# An antibody Fv against YgaC, mutation by mutation

The target was YgaC, an uncharacterized protein from Escherichia coli O6:H1.

Target sequence: MYLRPDEVARVLEKVGFTVDVVTQKAYGYRRGENYVYVNREARMGRTALVIHPTLKERSSTLAEPASDIKTCDHYQQFPLYLAGERHEHYGIPHGFSSRVALERYLNGLFGEAS

The site centred on a strand running from V19 to T23, followed by loop residues Q24 and K25. Around it lay strand residues Y27, Y29 and Y35, helical residues D6, R10 and E13, and loop residues R40, D73, H74, Q76 and Q77.

Starting Fv: VH: QVQLQESGPGLVKPSETLSLTCTVSGFPFTGYSYHWVRQAPGKGLEWLGVIFPDGNTLYNTPFTSRLTISVDTSKNQFSLKLSSVTAADTAVYYCARGYGSTADHWGQGTLVTVSS VL: EIVLTQSPDFQSVTPKEKVTITCRASQSVLSFLHWYQQKPDQSPKLLIKHAKKLESGIPSRFSGSGSGTDFTLTINSLEAEDAATYYCQQIFDNSLTFGQGTKLEIK

Folding the sequences together gives this model.
């Protein structure tokens, strides 16, 4: 079973991210220059963490993404997906089965919090 | 400077529709969420609803059947319609600008009295 | 439905004192809680967002703490102008519920 969006948010806070924005579709979280979204629409958690597209290659060495992209108008800190007709913002979605796995991933991708 | 101003009738008859408009200025209208909140005389704050930049709305549960929030981008306005009002809807009504679900700038409020 | 219960309902306070107001949620709201100040006959003003982040332009004597279900607003060295009603609001679920308010009056 995947971690649900609220559990992903708790792990983000544990590793030093602070909430920037809350909407019905997303939580936006920031730590320094790093930004991630929690996908609230991922009720079963498979796509609950959404990372910045520029991190796709580095992230793929740490975890396999749930799919190639996730679009959402509420991901306003992320770039627009210009290949799409609607020009929504987008990121790379991931799901994790344990808090330990997610914490390891976040530390591997963003470094450990000071 | 960010300004929000409520306007509309101060007196509404029972069973009719309460209609208010909020005019905004001092910032680009698009890209923000917009909230309505009310306060009955001598009482606390009650959140009514929000419209997000994507056009989706959230309404507080008791109001889902009576409340409509809409925007008019060409006029830099958003509006409230609350149908089938009773004396219990007498309150000061505030509009507010939001960043997501956070209301960060508020209008001065307008009193609406529901009375025959 | 998430209920926010503030304590106390009312407090008579002396200038320069430290004042603590609490907000308890009926279930976890993570850090998604705001504090507002409303002076008599004025609109609410956002003081603290996301439990701990002071809004721009708010004096540093105000601070917020807590997460989950228990939250605190603290005013260090109260000023006379801080006489107001204070509200917490959760933005975790789709109801965006306010607490019932805490009124501070100056002795």
């Amino acid at each position: 079973m995947y971690l649900r969006p609220d559990e992903v948010a708790r792990v983000l806070e544990k590793v030093g991210f602070t909430v920037d924005v809350v909407t019905q579709k997303a939580y936006g979280y920031r730590r320094g220059e790093n930004y991630v979204y929690v996908n609230r629409e991922a009720r079963m958690g498979r796509t609950a963490l959404v990372i910045h597209p520029t991190l796709k290659e580095r992230s793929s060495t740490l975890a396999e993404p749930a799919s190639d992209i996730k679009t959402c108008d509420h991901y306003q800190q992320f770039p627009l997906y210009l290949a799409g007709e609607r020009h929504e913002h987008y990121g790379i979605p991931h799901g994790f089965s344990s808090r330990v796995a997610l914490e390891r991933y976040l530390n591997g991708l963003f470094g450990e919090a000071s | 400077q960010v300004q929000l101003q409520e306007s509309g009738p101060g007196l509404v008859k029972p069973s009719e529709t309460l209609s208010l408009t909020c005019t905004v200025s001092g910032f680009p209208f698009t890209g923000y969420s917009y909230h309505w909140v009310r306060q009955a005389p001598g009482k606390g704050l009650e959140w009514l609803g929000v419209i997000f930049p994507d056009g989706n709305t959230l309404y507080n549960t008791p109001f889902t059947s009576r409340l409509t929030i809409s925007v008019d981008t060409s006029k830099n306005q958003f509006s409230l319609k609350l149908s089938s009002v009773t004396a219990a809807d007498t309150a000061v009504y505030y509009c507010a600008r939001g960043y997501g679900s956070t209301a960060d700038h508020w209008g001065q409020g307008t009193l609406v009295t529901v009375s025959s | 439905e998430i209920v926010l219960t503030q304590s106390p309902d009312f407090q008579s306070v002396t200038p320069k004192e430290k004042v603590t107001i609490t907000c308890r949620a009926s279930q976890s709201v993570l850090s998604f809680l705001h504090w507002y100040q409303q002076k008599p006959d004025q609109s609410p003003k956002l003081l603290i967002k996301h439990a701990k982040k002071l809004e721009s332009g708010i004096p540093s004597r105000f601070s917020g703490s807590g997460s989950g279900t228990d939250f605190t607003l603290t005013i260090n060295s109260l000023e006379a102008e801080d006489a107001a009603t204070y509200y917490c609001q959760q933005i975790f679920d789709n109801s965006l519920t306010f607490g019932q308010g805490t009124k501070l009056e100056i002795k």

Binder residues carry HC for the heavy chain or LC for the light chain, and residues without a prefix belong to the target. Numbering is sequential along each chain and follows no antibody scheme. Each step mutated the parent, meaning the best design up to that point. All structures and binding effects here were computed, and none was measured.

## CDR-H3, the light-chain loops and their neighbours

Step 1. HC Y99P left the Fv a far weaker predicted binder. In the parent, this CDR-H3 tyrosine hydrogen-bonded to D20 and lay against D20 and V21. With proline, the Fv could not be placed reliably on the target. Proline has neither the reach nor the hydrogen-bonding group of tyrosine, and it restricts the backbone, so both lost contacts and an altered loop were plausible causes. The starting design remained the parent.

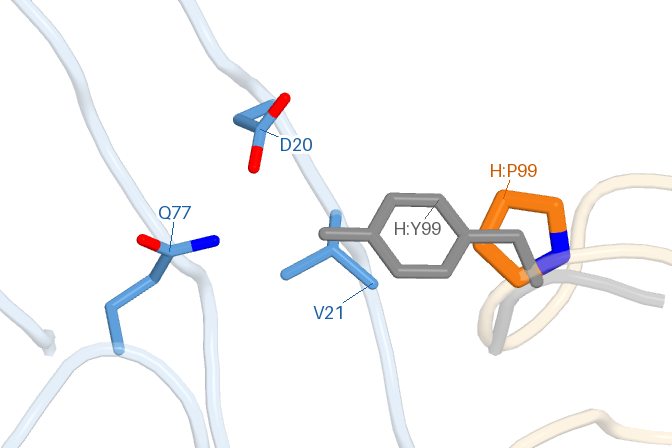
HC Y99P beside target D20, V21 and Q77, with the old side chain in gray, the new one in orange and target residues in blue. Here and below, any dashes link polar atoms that lie close in one sampled model; only those that persist from model to model count as bonds in the text.

Step 2. The LC F32I variant's predicted affinity for the target decreased sharply. The CDR-L1 phenylalanine had covered a hydrophobic patch formed by V19, V22 and Y27, and the mutant gave no trustworthy complex. Isoleucine is also hydrophobic, but it is shorter and branches next to the backbone, which suggested that shape mattered on this patch. The mutation was dropped.

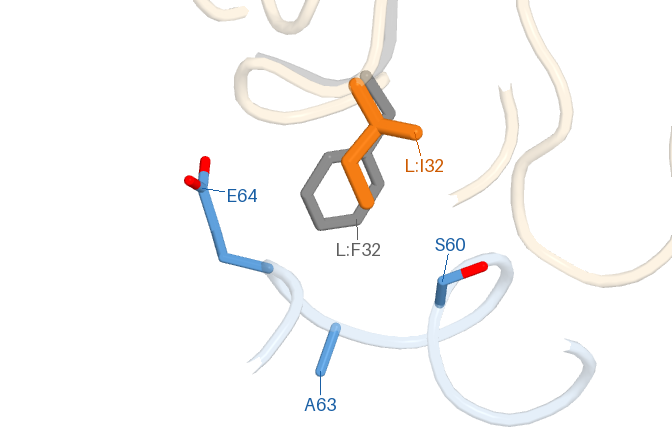
LC F32I near target S60, A63 and E64, with the parent laid onto the new pose.

Step 3. Change: HC N56E, LC I91M and LC F92D. Modelled effect on the binder's hold on the target: much looser. HC N56 in CDR-H2 had only grazed Q24 and K25. In CDR-L3, LC I91 had rested on V22, while LC F92 lay against D6 and hydrogen-bonded to R40 through its backbone. The variant's position was too uncertain to assign new contacts. An aspartate beside D6 could have been repelled, but the mutations were not separated, and none was kept.

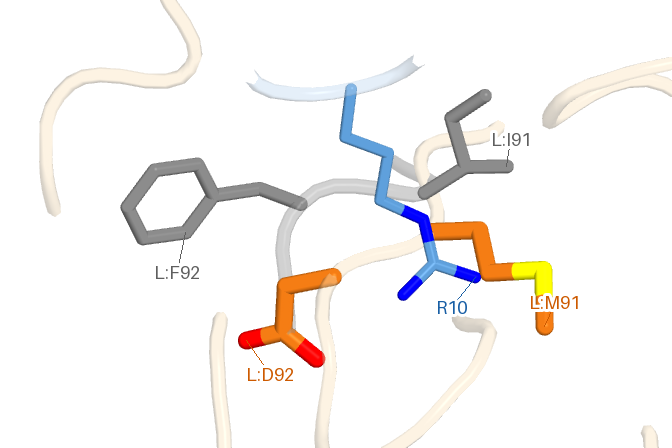
LC F92D and LC I91M near target R10, with the parent superposed on the new pose.

Step 4. Mutant HC Y99K; predicted target binding greatly diminished. Lysine could in principle pair with D20, but no dependable complex emerged to show anything replacing the tyrosine's contacts with D20 and V21. In this parent, a complementary charge was evidently not enough, and the tyrosine stayed.

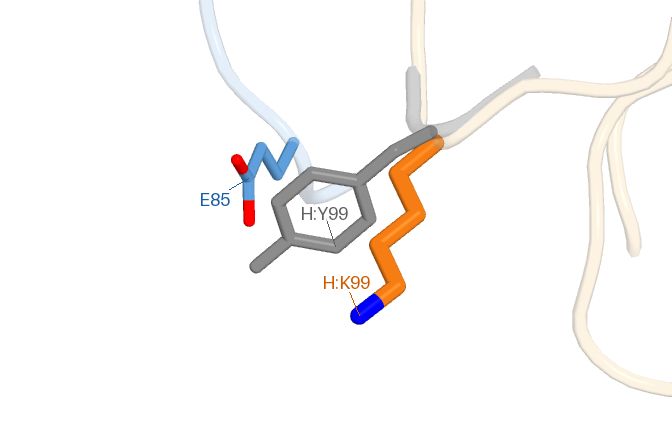
HC Y99K near target E85, with the parent laid onto the new pose.

Step 5. Flagging LC L30W — predicted to be far looser than the parent. The CDR-L1 leucine had leaned on R10 in the target's helix. The tryptophan variant had no well-defined binding position. Its much larger ring may not have fitted against the helix, although no reliable structure was available to confirm that. The leucine was retained.

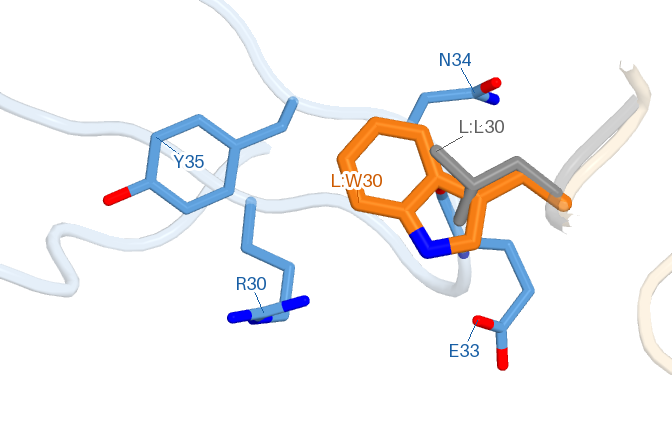
LC L30W near target R30, E33, N34 and Y35, with the parent overlaid on the new pose.

## CDR-H2 and the loops around the central strand

Step 6. HC D54K, HC G100L and LC L30Y together left the Fv a much weaker binder in the prediction. HC D54 had formed a salt bridge with K25, hydrogen-bonded to H74 and touched D73. HC G100 had sat just off V21, V22 and T23, and LC L30 had met R10. The variant could not be positioned with confidence. Reversing the charge beside K25, crowding the strand and enlarging the side chain at the helix were all possible causes. The set was discarded.

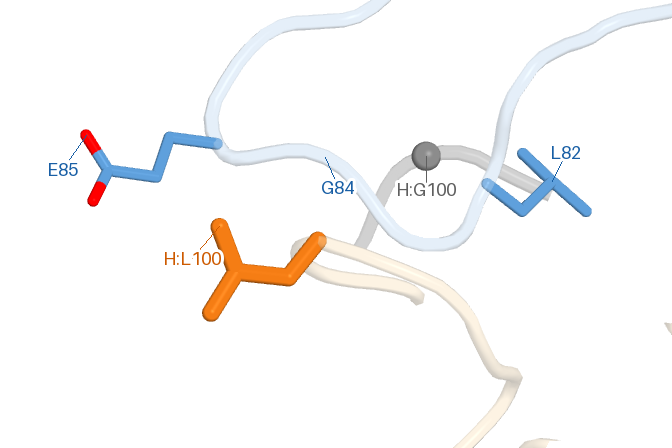
HC G100L near target L82, G84 and E85, with the parent laid onto the new pose.

Step 7. With HC F52L, HC Y99N and HC G100L, computed affinity for the target fell steeply. In the parent, the HC F52 ring lay on T23 and Q24, HC Y99 engaged D20 and V21, and HC G100 skimmed the strand between them. No credible arrangement was found for the variant. Removing aromatic surface while adding bulk at a glycine may have spoiled the fit along the strand, though no single mutation could be blamed. The parent was unchanged.

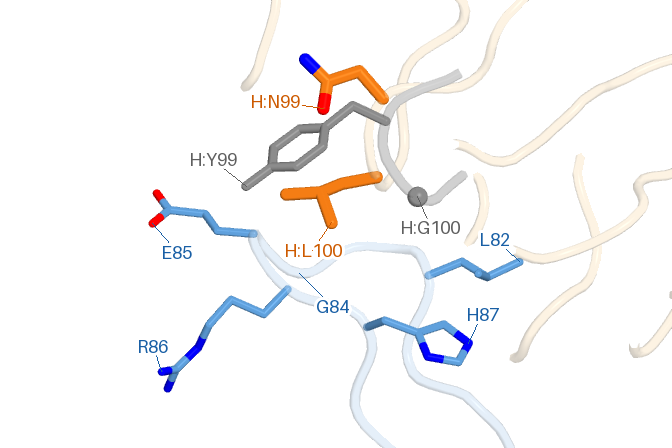
HC G100L and HC Y99N near target L82, E85, R86 and H87, with the parent superposed on the new pose.

Step 8. Change: HC N56D, LC F32M and LC D93S. Predicted effect on the hold: tighter. Where HC N56 had only brushed the target, HC D56 made a salt bridge with K25 and a hydrogen bond to Q24, and nearby HC L58 settled against Q24. LC M32 kept the phenylalanine's contacts with V22 and Y27 but lost V19. LC position 93 had no persistent contact before or after.

Aspartate is nearly the same size as asparagine, so it could add a charge complementary to K25 without needing more room. That was the likeliest explanation, but it was not tested alone. All three mutations entered the new parent.

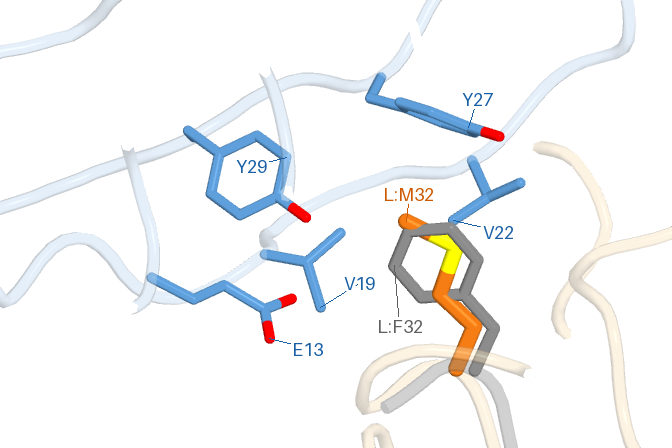
LC F32M with target E13, V19, V22, Y27 and Y29.

Step 9. Mutant LC L96F; modelled target binding diminished. Neither leucine nor phenylalanine at this CDR-L3 position made lasting contact with the target, and the only difference was added packing of HC D54 against H74. The contacts did not explain the loss, and the mutation was not kept.

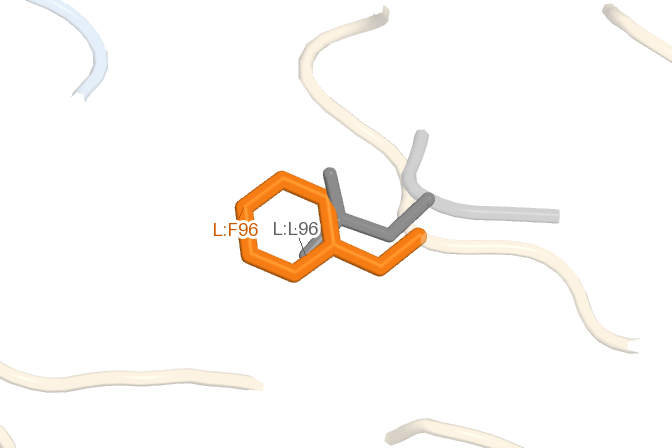
LC L96F, with no target residue close enough to be drawn.

Step 10. Flagging LC I91F — expected to bind far more loosely than the parent. The isoleucine had sat against V22, which LC M32 and HC S101 also contacted. With phenylalanine, the complex was poorly defined. The space around V22 was probably too confined for an aromatic ring, and LC I91 stayed.

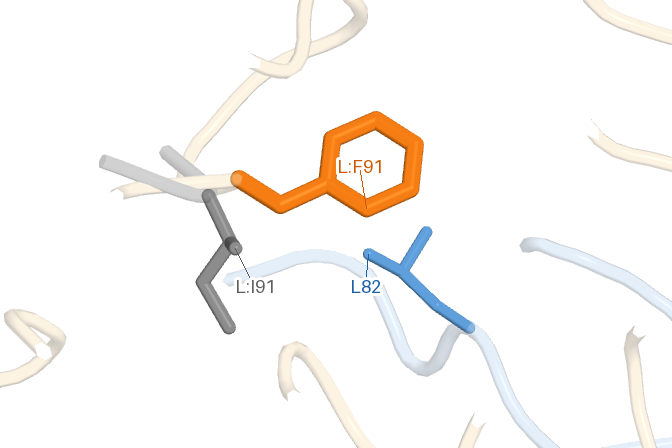
LC I91F near target L82, with the parent laid onto the new pose.

Step 11. HC D56N, HC Y99K and HC S101A left a far weaker predicted binder. HC N56 still touched Q24 but gave up the hydrogen bond to it and the salt bridge with K25. HC K99 lost D20 and scarcely reached V21. HC A101 preserved the backbone-to-backbone hydrogen bond with V22 but lacked the hydroxyl through which serine also bonded to that backbone.

New packing of HC D54 against H74 and LC M32 against V19 did not compensate. The combined loss of polar contacts probably accounted for the result, and the parent stood.

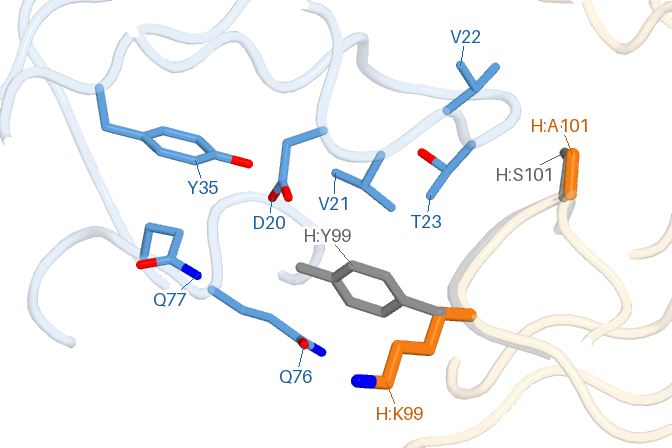
HC Y99K and HC S101A with target D20, V21, V22, T23, Y35, Q76 and Q77.

## The rim of the interface and the D20 contact

Step 12. The LC K53T variant's predicted affinity increased slightly. This CDR-L2 position had no stable contact with the target as either lysine or threonine, so the contacts offered no explanation for the small gain. LC K53T was carried forward.

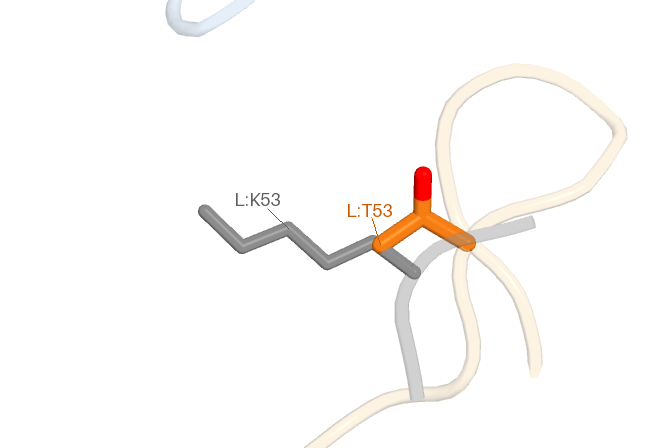
LC K53T, with no target residue near enough to appear.

Step 13. Change: HC T30S. Computed effect on the hold: neither appreciably tighter nor looser. This CDR-H1 residue made no sustained target contact with or without its methyl group. Elsewhere, HC D54 exchanged its contact with the like-charged D73 for packing against H74, and HC S101 packed against V22. The hydrogen bond from HC D56 to Q24, absent in the current parent, reappeared. These shifts brought no clear benefit, and the threonine stayed.

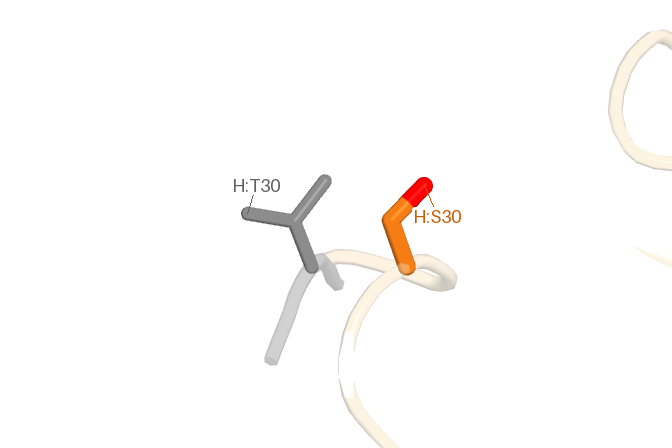
HC T30S, with no target residue within drawing distance.

Step 14. Mutant HC Y99K, now on the updated parent; predicted target binding preserved. Lysine replaced the tyrosine's hydrogen bond to D20 with a salt bridge and still lay against V21. LC H50 gained a hydrogen bond to the V19 backbone and contact with D20, and HC D56 bonded to Q24. Meanwhile, HC F52 lost H74 and HC D54 moved off D73.

The same mutation had fared very badly in step 4 and within the set in step 11. Both of those variants lacked HC D56 and LC T53, so lysine was perhaps tolerated only with enough support from the rest of the Fv. It offered no advantage here and was not adopted.

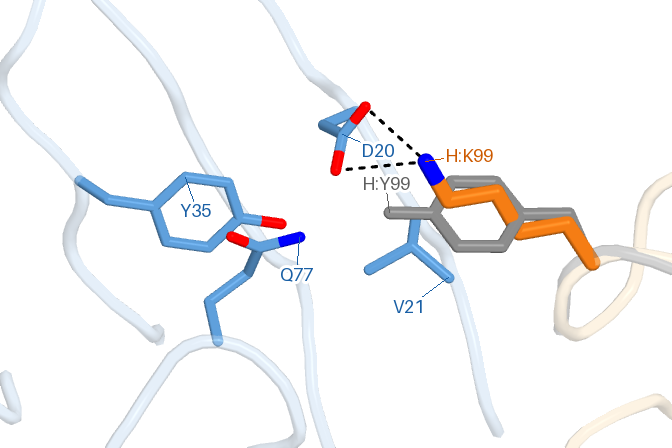
HC Y99K with target D20, V21, Y35 and Q77.

## The hydrophobic patch, the helix and their surroundings

Step 15. Flagging HC G31P, HC Y99F and LC M32L — modelled as far looser than the parent. HC position 31 remained at the fringe of Q76. HC F99, lacking the tyrosine hydroxyl, lost D20 and kept only a glancing contact with V21. LC L32 added V19 to the V22 and Y27 contacts of methionine, LC H50 gained contacts with the V19 backbone and D20, and HC D56 bonded to Q24.

Losing the polar link from HC position 99 to D20 was the most visible suspect, although backbone strain from proline or a poorer fit of leucine could not be excluded. None of the mutations was kept.

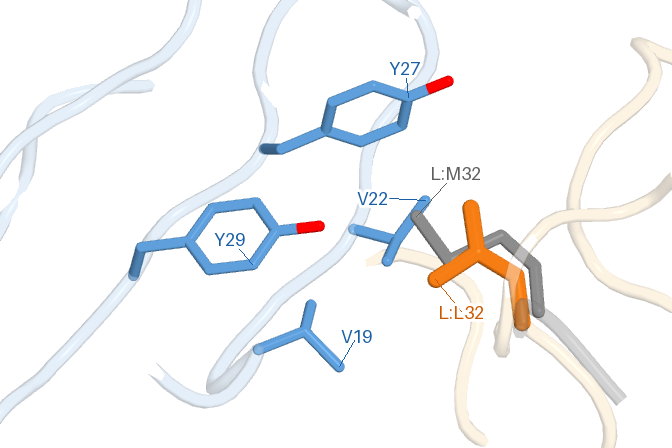
LC M32L with target V19, V22, Y27 and Y29.

Step 16. LC L30Q, LC S31K and LC F92R left the Fv a weaker binder by prediction. LC Q30 kept the leucine's contact with D6 but lost R10. LC K31 turned a hydrogen bond to E13 into a salt bridge. LC R92 formed a salt bridge with D6 in place of ring packing and kept the backbone hydrogen bond to R40, but brought its positive charge close to that arginine. HC P53 also gained contact with Q76.

Exposed salt bridges often yield little because water already solvates the charges well. Here, lost packing and repulsion from R40 may have outweighed them. The parent was retained.

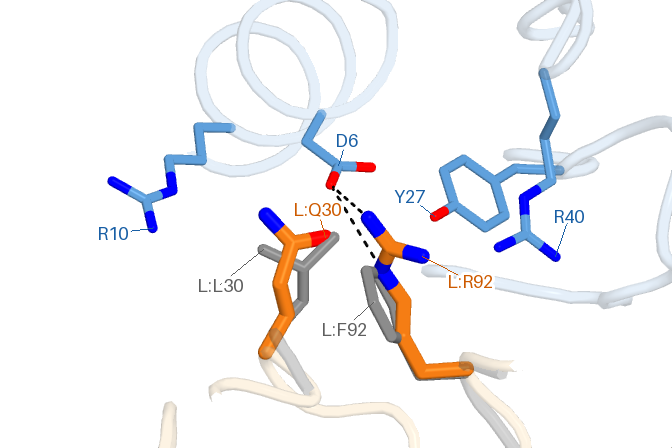
LC F92R and LC L30Q with target D6, R10, Y27 and R40.

Step 17. LC L96F was tried on the current parent, and computed affinity decreased greatly. Again, neither side chain steadily touched the target. This time HC F52 lost its packing against Q24 and H74, while HC D54 and HC D56 met H74 and HC D56 bonded to Q24. The end of CDR-L3 commonly lies against the heavy chain, so a larger residue might have disturbed the pairing of the domains in both attempts. The leucine stayed.

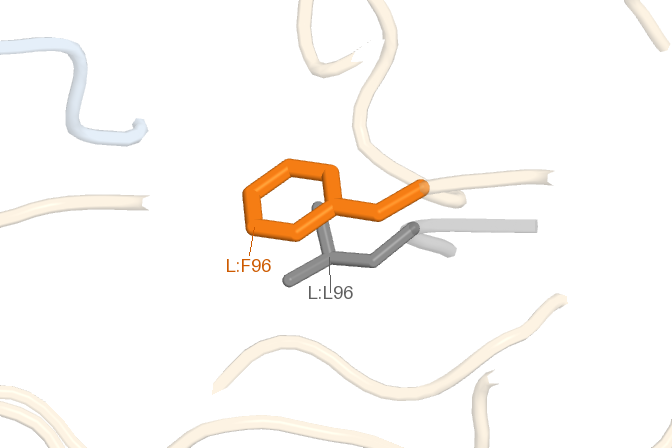
LC L96F, with no target residue close enough to show.

Step 18. Change: LC M32F. Predicted effect on the hold: slightly tighter. Restoring the starting phenylalanine recovered V19 while keeping V22 and Y27, consistent with a flat, rigid ring covering the patch better than flexible methionine. This suggested that the gain in step 8 had come from the mutations accompanying LC F32M. The reversion was accepted into the parent.

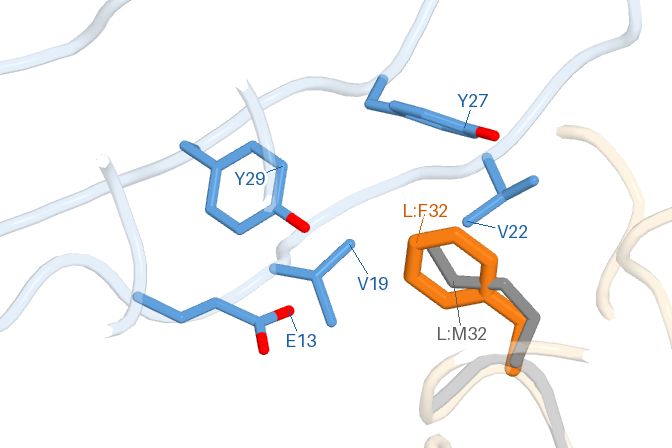
LC M32F with target E13, V19, V22, Y27 and Y29.

Step 19. Mutant HC Y99T, LC S31H and LC I91A; predicted target binding greatly diminished. HC Y99 had held D20 and V21, LC I91 had rested on V22, and LC S31 in this parent only skirted E13 and V19. The variant had no reliable placement. Shortening side chains that reached the central strand was a plausible cause, though the histidine could also have contributed. The set was dropped.

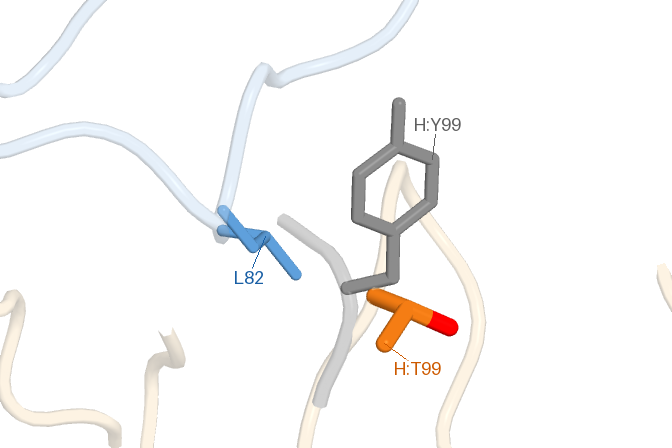
HC Y99T near target L82, with the parent overlaid on the new pose.

## The interface as a whole

The best design was the one from step 18, which differed from the start by HC N56D, LC K53T and LC D93S. It was predicted to bind far better than the starting Fv, and its interface was modelled with confidence.

Final Fv: VH: QVQLQESGPGLVKPSETLSLTCTVSGFPFTGYSYHWVRQAPGKGLEWLGVIFPDGDTLYNTPFTSRLTISVDTSKNQFSLKLSSVTAADTAVYYCARGYGSTADHWGQGTLVTVSS VL: EIVLTQSPDFQSVTPKEKVTITCRASQSVLSFLHWYQQKPDQSPKLLIKHAKTLESGIPSRFSGSGSGTDFTLTINSLEAEDAATYYCQQIFSNSLTFGQGTKLEIK

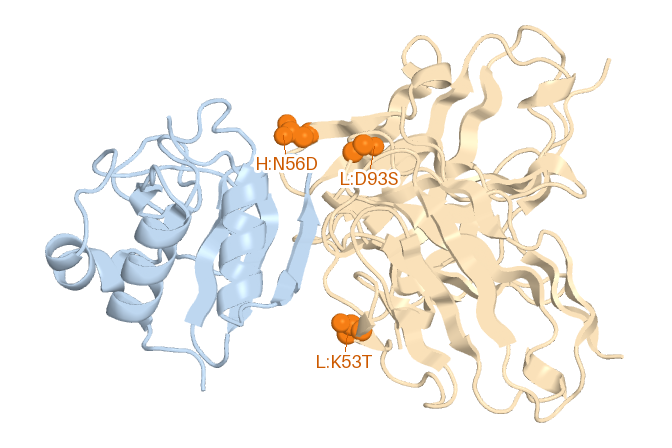
The whole final complex, with the target in pale blue, the binder in pale orange and the side chains that differ from the start as orange spheres.

The predictions favored a binder that followed the V19 to T23 strand closely. On the light chain, that meant an aromatic ring at LC 32 across V19, V22 and Y27, with methionine a slightly poorer substitute, and isoleucine at LC 91 against V22. LC H50 added packing at V19. On the heavy chain, HC S101 hydrogen-bonded to the V22 backbone, and HC 99 did best with a long side chain that could lie on V21 and offer a polar tip to D20. Tyrosine served throughout, whereas lysine matched it only in an improved parent.

Beside the strand, the predictions favored aspartates at HC 54 and HC 56 around K25, with HC F52 and HC L58 packed against Q24. At the helix, hydrophobic LC L30 and LC F92 fared better than every variant that replaced them. The slight preference for threonine at LC 53 remained unexplained, and LC D93S was never tested alone.

Single mutations argued against proline at HC 99, isoleucine at LC 32, tryptophan at LC 30, and phenylalanine at LC 91 or LC 96. Combined mutations argued less directly against bulk at HC G100, a positive charge facing K25, a charged residue at LC 92 between D6 and R40, and loss of the polar contact with D20. Overall, the predictions favored preserving the close fit on the strand and supplying negative charge beside K25.